# A nanobody against a MaoC family dehydratase

A proline marks this site on a MaoC family dehydratase from Pseudorhodobacter sp. It is the second of a pair in the target's N-terminal loop, offering a rigid, nonpolar ring beside a largely polar stretch of strands.

Target: MTRLLPPGLHLYDALQPGDYFDTNTAQITAAMIRTFADLTGDRFDIHISDEGAQAHGFPAQVAHGLLVLSVIEGLKASAPVQLNSFASLGWTWQFMRPVLAGDTVQCRIALLNKRRAGPMSGLLTLQVTARNQHGHTVQQGETRLMVHGAVAGALMPATAFNV

Starting nanobody: QVQLVESGGGLVQPGGSLRLSCAASGFRIKDYQLYWVRQAPGKGPEWLSHMSGFGGDAKYTDSVKGRFTISRDNAKNTLYLQMNSLKPDDTAVYYCVAARGGRSVKAYWGQGTQVTVSS

The two are predicted to dock like this:
């Protein structure tokens, strides 16, 4: 059974397998790629310029796979649906298609499985699928999170969300 | 300044159709995830339909799938809900919602429009 999670905070007890939400969109810019190359030291030719990418058979400058995953973590953290996680336990992740400078990405996040970890905490296994502006899956995998178990009152439409 | 305004509700016979509109002002709907939500008397809100950003198709709850269609016109900054094959159980106040994440969740709600399906 698949259920769209409404915007707001959802704690462990309010969640069930098959619940899903989408993140905001994010554009991957040439400036971001340059910054990531400088930060990490990964300056392989495909990340540096269109010419370097084209010499390796790509149509334009290619974002580092790990840059895109780092942006995906930010998209999850700032999503319209919040899970109130307090620890990340890792990722099992695959790079499916190149992400080019100028591409926009968005993720669908679905709850695969939950397990109580204590009276006030739980473990979630989330499936994460990142797509580009053309609807192609560019990256995908799973992440595991520790979340708080208190029941949230933030599911109602009214003025529960403040700006 | 920020506003969502629903229109198109009313009384309709079972099997009939209505088209709801939701006009947005003060922000651009293209940057938001869009929803239709209904609330029947004595019941909790039901999140019926969702349009995500690019690459995401519209999604529907099972109770309305095949009968209701969400759509948007970004140029008119307007969201729509086409409702066909209406049933008495569809009687509710219908709300449009626009939401996006960030430092905090931003969610804007319309005032609601009444839909009554009765013989």
């Amino acid at each position: 059974m698949t259920r769209l999670l409404p915007p707001g905070l959802h704690l462990y007890d309010a969640l069930q397998p098959g619940d899903y939400f989408d993140t905001n969109t994010a554009q991957i810019t040439a400036a971001m790629i340059r910054t990531f190359a400088d930060l990490t030291g990964d300056r392989f030719d495909i990340h540096i310029s269109d010419e370097g990418a084209q010499a390796h058979g790509f149509p334009a400058q290619v974002a580092h796979g790990l840059l895109v995953l780092s942006v995906i973590e930010g998209l999850k953290a700032s999503a319209p649906v919040q899970l109130n996680s307090f620890a990340s336990l890792g990722w099992t992740w695959q790079f499916m298609r190149p992400v080019l400078a100028g591409d926009t990405v968005q993720c669908r996040i679905a709850l695969l499985n939950k397990r109580r970890a204590g009276p006030m905490s739980g473990l979630l296994t989330l499936q994460v699928t990142a797509r580009n502006q053309h609807g192609h899956t560019v990256q995908q995998g799973e992440t595991r999170l520790m979340v708080h178990g208190a029941v949230a009152g933030a599911l109602m439409p009214a003025t529960a969300f403040n700006v | 300044q920020v506003q969502l305004v629903e229109s198109g509700g009313g009384l309709v016979q079972p099997g009939g159709s209505l088209r709801l509109s939701c006009a947005a002002s003060g922000f651009r709907i293209k940057d938001y995830q869009l929803y239709w939500v209904r609330q029947a008397p004595g019941k909790g809100p039901e999140w019926l339909s969702h349009m995500s950003g690019f690459g995401g198709d519209a999604k529907y709850t099972d109770s309305v799938k095949g009968r209701f269609t969400i759509s948007r016109d970004n140029a008119k900054n307007t969201l729509y809900l086409q409702m066909n094959s209406l049933k008495p159980d569809d009687t509710a106040v219908y709300y449009c919602v626009a939401a996006r994440g960030g430092r905090s969740v931003k969610a804007y709600w319309g005032q609601g429009t009444q839909v009554t399906v009765s013989s």

All structures and binding effects described here come from computation, not measurement. Numbering is sequential along each chain, without an antibody scheme. Every swap is in the binder, and each design is compared with the parent sequence, the best so far.

## The proline patch and the strand face

V105L, in CDR3, is predicted to strengthen binding. Valine reaches only the target's P80, whereas leucine also meets P7 and F161. The longer side chain probably buries more nonpolar surface by spanning the two proline rings. L105 enters the parent sequence.

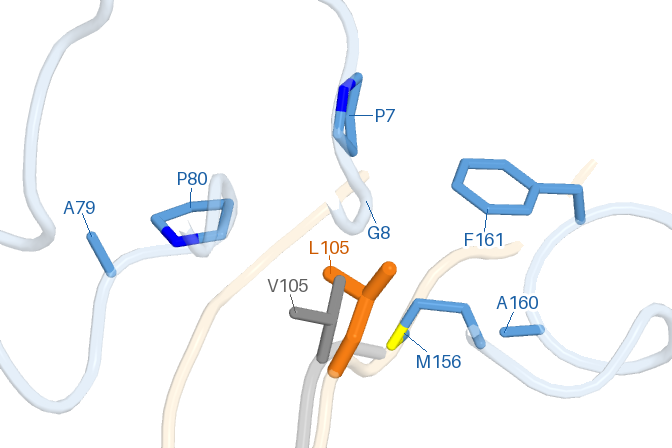
V105L near the target's P7, P80 and F161, with the old side chain gray, the new one orange and target residues blue. The close-ups each come from a single predicted structure, whose polar contacts are dashed; the text goes by what most predictions agree on, which may be fewer bonds.

For G53N+K59M, both in CDR2, the predicted effect is positive. Glycine only grazes the target's Q106, while asparagine hydrogen-bonds to it and touches T25. Methionine lies against the target's Y20 without lysine's positive charge near R108, and the binder's H50 gains a hydrogen bond to Y20. Either swap could contribute, and both are carried forward.

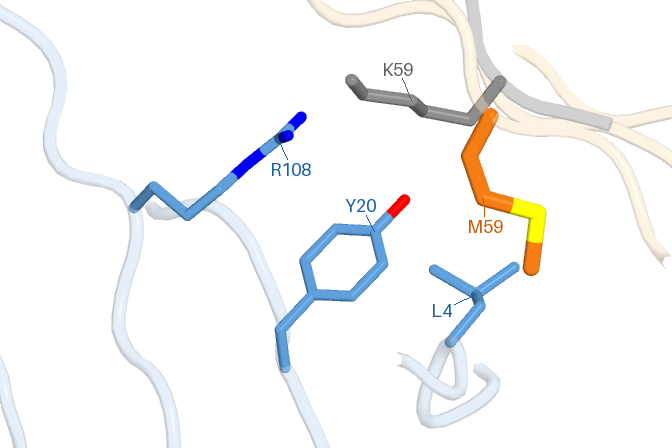
K59M beside the target's L4, Y20 and R108.

F54L, also in CDR2, is predicted to be neutral. Phenylalanine covers the target's T25, T104, V105, Q106, N132 and Q133. Leucine keeps all but N132, although the binder's N53 loses touch with T25. An aromatic ring seems dispensable here, but the parent sequence retains it.

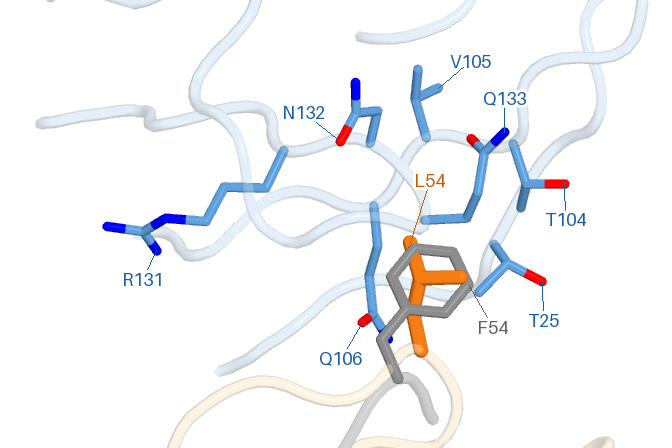
F54L among the target's T25, T104, Q106 and Q133.

D57T+R100K is predicted to destabilize the complex severely. In the parent sequence, D57 of CDR2 only skims the target's R108, and R100 of CDR3 skims N24 and P80. The variant cannot be placed reliably. Losing a negative charge near R108 may matter, but such faint contacts hardly explain the result.

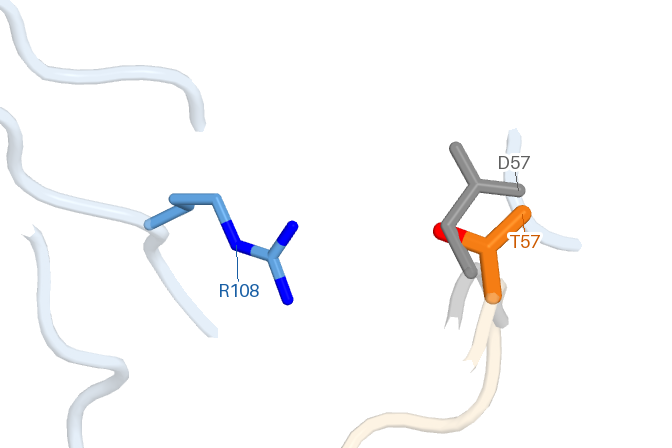
D57T near the target's R108, laid onto the parent pose.

L105G is predicted to weaken binding greatly. Leucine bridges the target's P7 and P80; with glycine, no dependable binding mode emerges. Removing the side chain presumably uncovers the prolines and loosens CDR3. L105 stays.

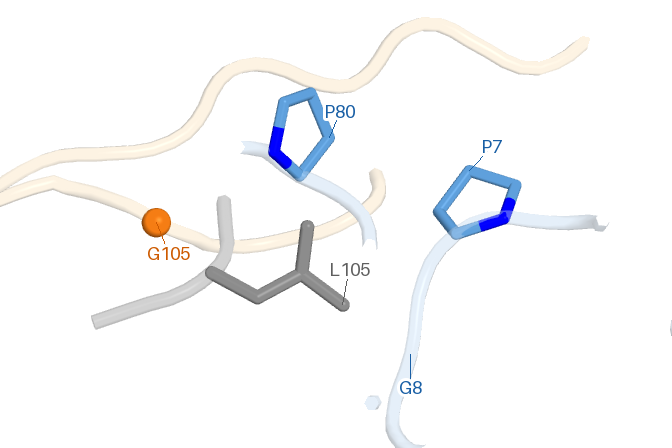
L105G overlaid on the parent pose by the target's P7, G8 and P80.

## Around the target's D22 and Q106

S52N, in CDR2, is predicted to stabilize the complex. Serine already hydrogen-bonds to the target's D22 and Q106. Asparagine preserves both links and also rests against D22, so the gain plausibly comes from a closer fit with no loss of polar partners. N52 joins the parent sequence.

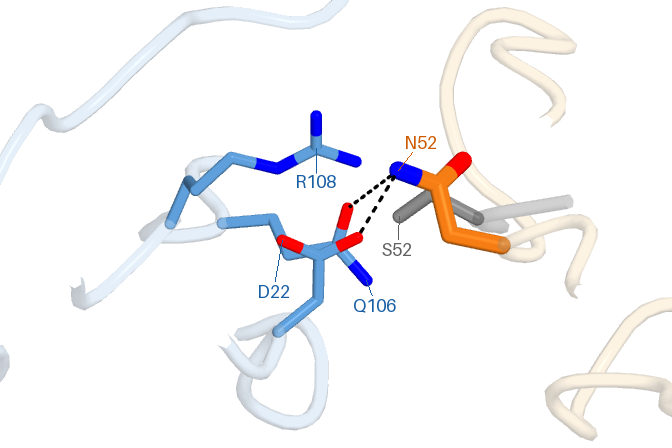
S52N with the target's D22, Q106 and R108.

F54Y+R100K leaves predicted binding essentially unchanged and is not adopted. Tyrosine occupies much the same target surface as phenylalanine, adding hydrogen bonds to T104 and to the backbone of T104 and V105. These may only repay the cost of taking its hydroxyl out of water. Lysine, like arginine, just brushes the target's N24 and P80. Its apparent tolerance here casts suspicion on D57T in the earlier pair.

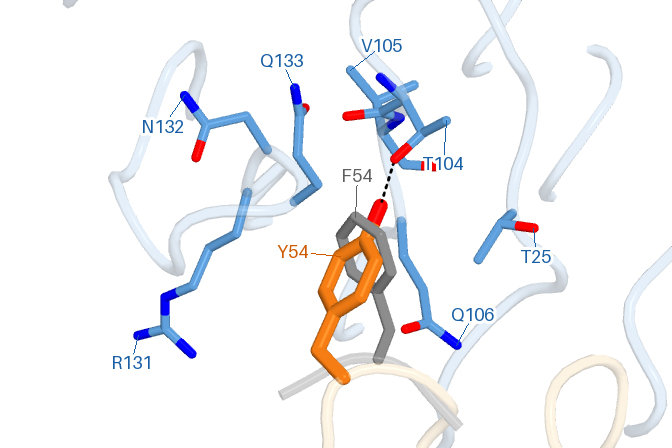
F54Y beside the target's T104, V105 and Q106.

The CDR1 swap Q33V is predicted to be strongly deleterious. Glutamine lies against the target's D22 and hydrogen-bonds to the backbone of D22 and T23. Valine's short, nonpolar side chain cannot supply those bonds, which may be why the variant finds no convincing position.

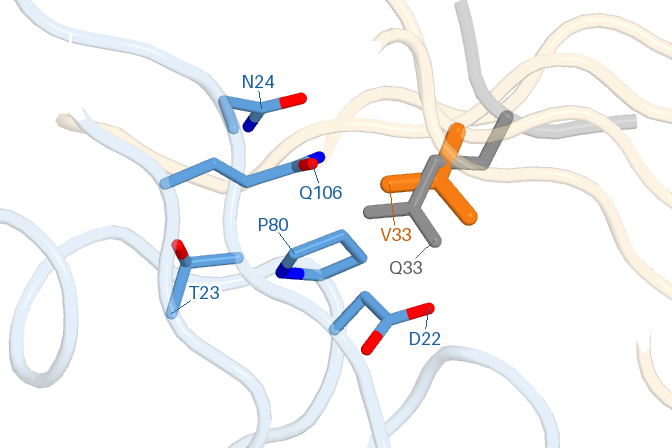
Q33V near the target's D22, T23 and N24.

## The CDR2 and CDR3 loops

With F54Y+G102P, the predicted effect is sharply negative. The parent sequence has F54 on the strand face and a backbone-to-backbone hydrogen bond from G102 in CDR3 to the target's S78; the variant's placement is uncertain. Since Y54 was tolerated alongside K100, proline is the likelier cause. It restricts the backbone and lacks an amide hydrogen.

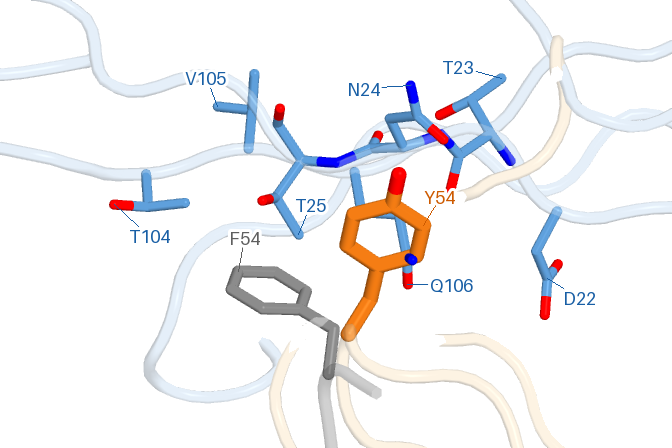
F54Y on the parent pose, near the target's T25, T104 and Q106.

Y35K+D57E is predicted to weaken binding drastically, and no trustworthy arrangement results. The binder's Y35, in CDR1, normally covers the target's L4 and P7, an unwelcoming place for lysine's charge. Glutamate preserves the charge of D57, which only grazes the target's R108 and R131. Lysine looks more disruptive, though the pair does not isolate it.

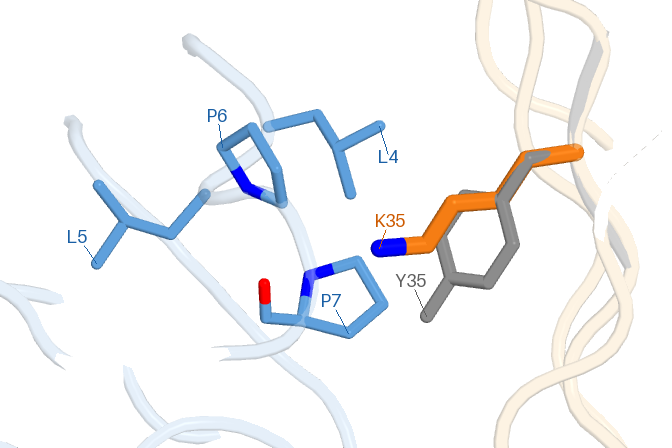
Y35K superimposed on the parent pose by the target's L4, P6 and P7.

N53M+G102Q is predicted to destabilize the complex substantially. Methionine cannot reproduce asparagine's hydrogen bond to the target's Q106, and glutamine may hinder the close backbone approach that glycine makes to S78. Without a reliable model of the complex, the two effects cannot be separated.

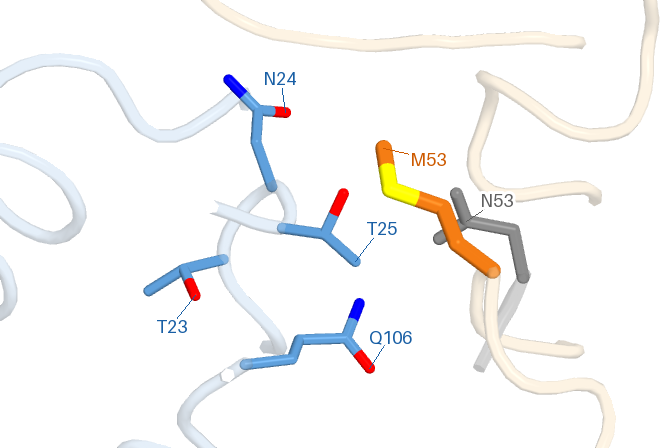
N53M near the target's T25 and Q106.

F54L, now in the parent sequence containing N52, is again predicted to be neutral. Leucine gives up phenylalanine's contacts with the target's V105 and N132, keeps T25, T104, Q106 and Q133, and forms a backbone hydrogen bond to Q106. This surface appears to accept several bulky side chains. F54 remains.

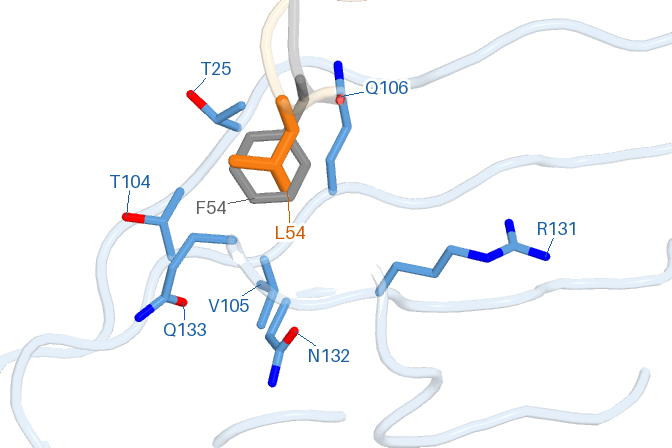
F54L against the target's T25, T104, Q106 and Q133.

The predicted effect of R100N+G102R is strongly negative, with no well-defined binding mode. The binder's R100 has only glancing contact with the target's N24 and P80, whereas G102 bonds to the S78 backbone. Arginine may crowd that approach or distort the loop, although R100N could also contribute.

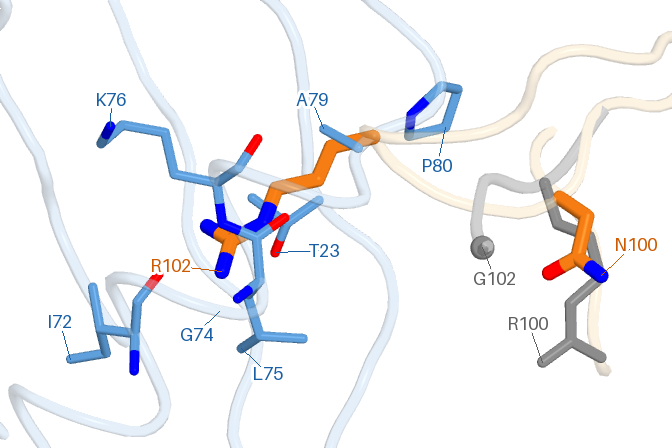
R100N+G102R laid onto the parent pose near the target's K76, A79 and P80.

## The N-terminal loop and neighboring strands

Y35F+N53A is predicted to be highly deleterious. Phenylalanine keeps tyrosine's contacts with the target's L4 and P7, but alanine loses asparagine's hydrogen bond to Q106 and only brushes T25. The nanobody shifts, and its H50 no longer bonds to the target's Y20. The lost amide is a plausible cause, though the missing hydroxyl may matter too.

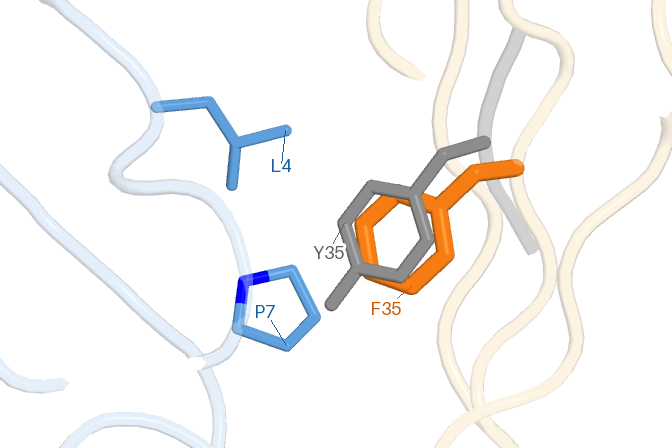
Y35F beside the target's L4 and P7.

A99L, in CDR3, is predicted to weaken binding severely. Alanine's methyl group sits against the target's P7, and the leucine variant has no credible placement. With the binder's Y35 and L105 already around that proline, there is probably no room for a larger group.

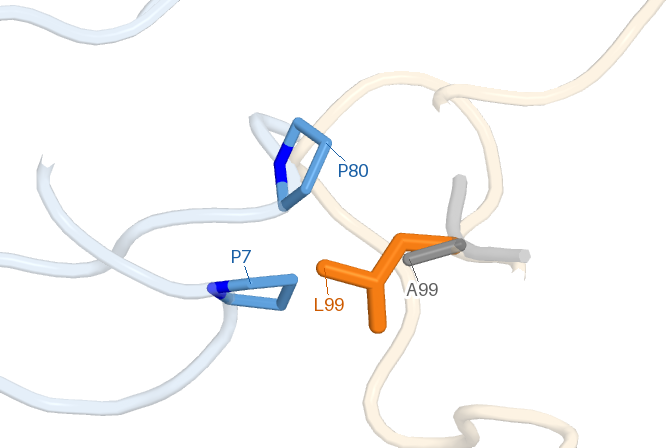
A99L overlaid on the parent pose near the target's P7 and P80.

For Y35N, the predicted effect is large and negative. Tyrosine gives the target's L4 and P7 a broad ring to lean on, while asparagine leaves the complex poorly defined. A small polar amide seems a poor cover for this nonpolar patch.

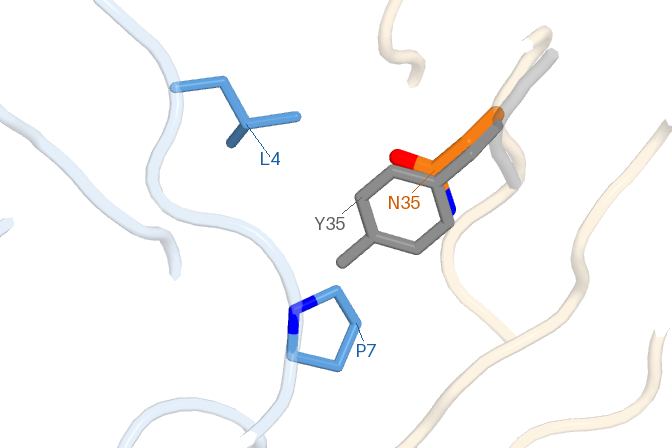
Y35N by the target's L4 and P7.

N53G, which restores the starting residue, is predicted to destabilize the complex greatly. The hydrogen bond to the target's Q106 dwindles to a faint contact, the nanobody shifts, and its Q33 loses the bond to the target's D22 backbone. This single swap suggests that N53 helps hold the wider polar network in register.

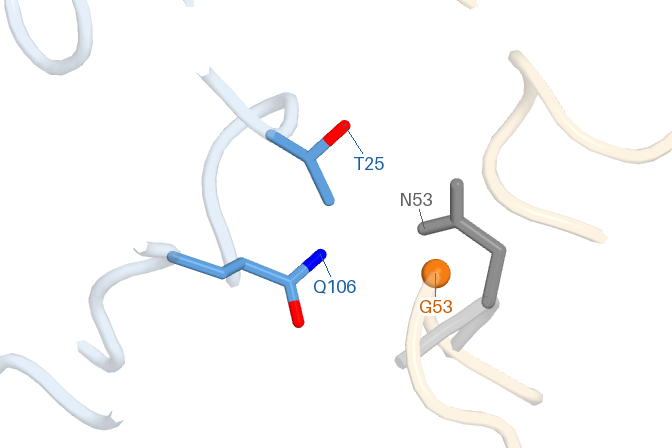
N53G near the target's T25 and Q106.

Q33H+L105F is predicted to be very deleterious, and the variant cannot be positioned with confidence. Histidine may be unable to match glutamine's bonds to the target's D22 and T23 backbone. Phenylalanine may be too broad for leucine's place between P7 and P80. Neither can be blamed alone.

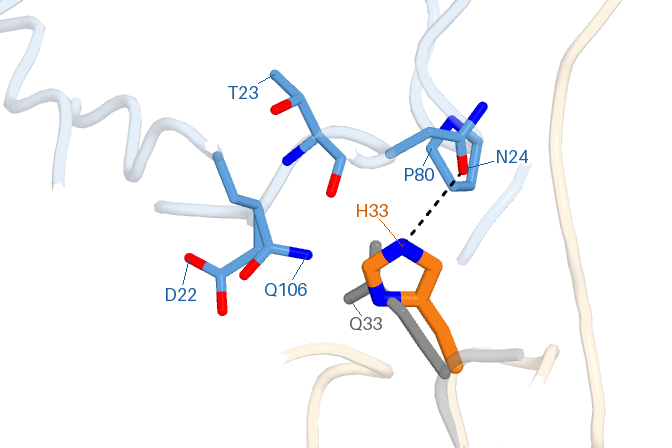
Q33H near the target's D22, T23 and N24.

## The interface as a whole

The best design carries S52N+G53N+K59M+V105L. It is predicted to bind far more strongly than the starting nanobody, with a confidently modelled interface.

Final nanobody: QVQLVESGGGLVQPGGSLRLSCAASGFRIKDYQLYWVRQAPGKGPEWLSHMNNFGGDAMYTDSVKGRFTISRDNAKNTLYLQMNSLKPDDTAVYYCVAARGGRSLKAYWGQGTQVTVSS

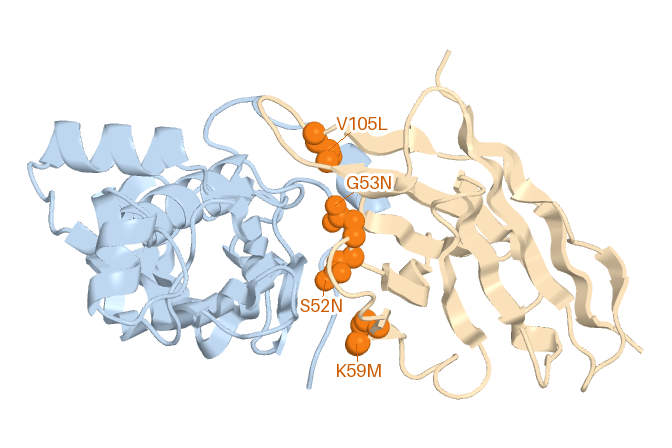
The final complex, with the target pale blue, the binder pale orange and side chains that differ from the start as orange spheres.

The predictions favor a closely fitted nonpolar cover for the target's P7 and its neighbors L4, P6 and P80. On the binder, this means tyrosine at 35, a small alanine at 99 and leucine at 105, alongside the untested framework residue W47.

Around the target's D22, T23 and Q106, they favor amides: the binder's Q33, N52 and N53. Uncharged M59 appears to suit the target's Y20 near R108, though it is never tested alone. Binder position 54 accepts phenylalanine, leucine or tyrosine.

In CDR3, the binder's G101 and G102 make backbone hydrogen bonds to the target's N24 and S78. Every design replacing G102 or D57 is predicted to fare far worse, but always with a second swap, so keeping them is a precaution. The clearest things to avoid are extra bulk at binder position 99, a small polar residue at 35, loss of the side chain at 105, and removal of the amides at 33 and 53.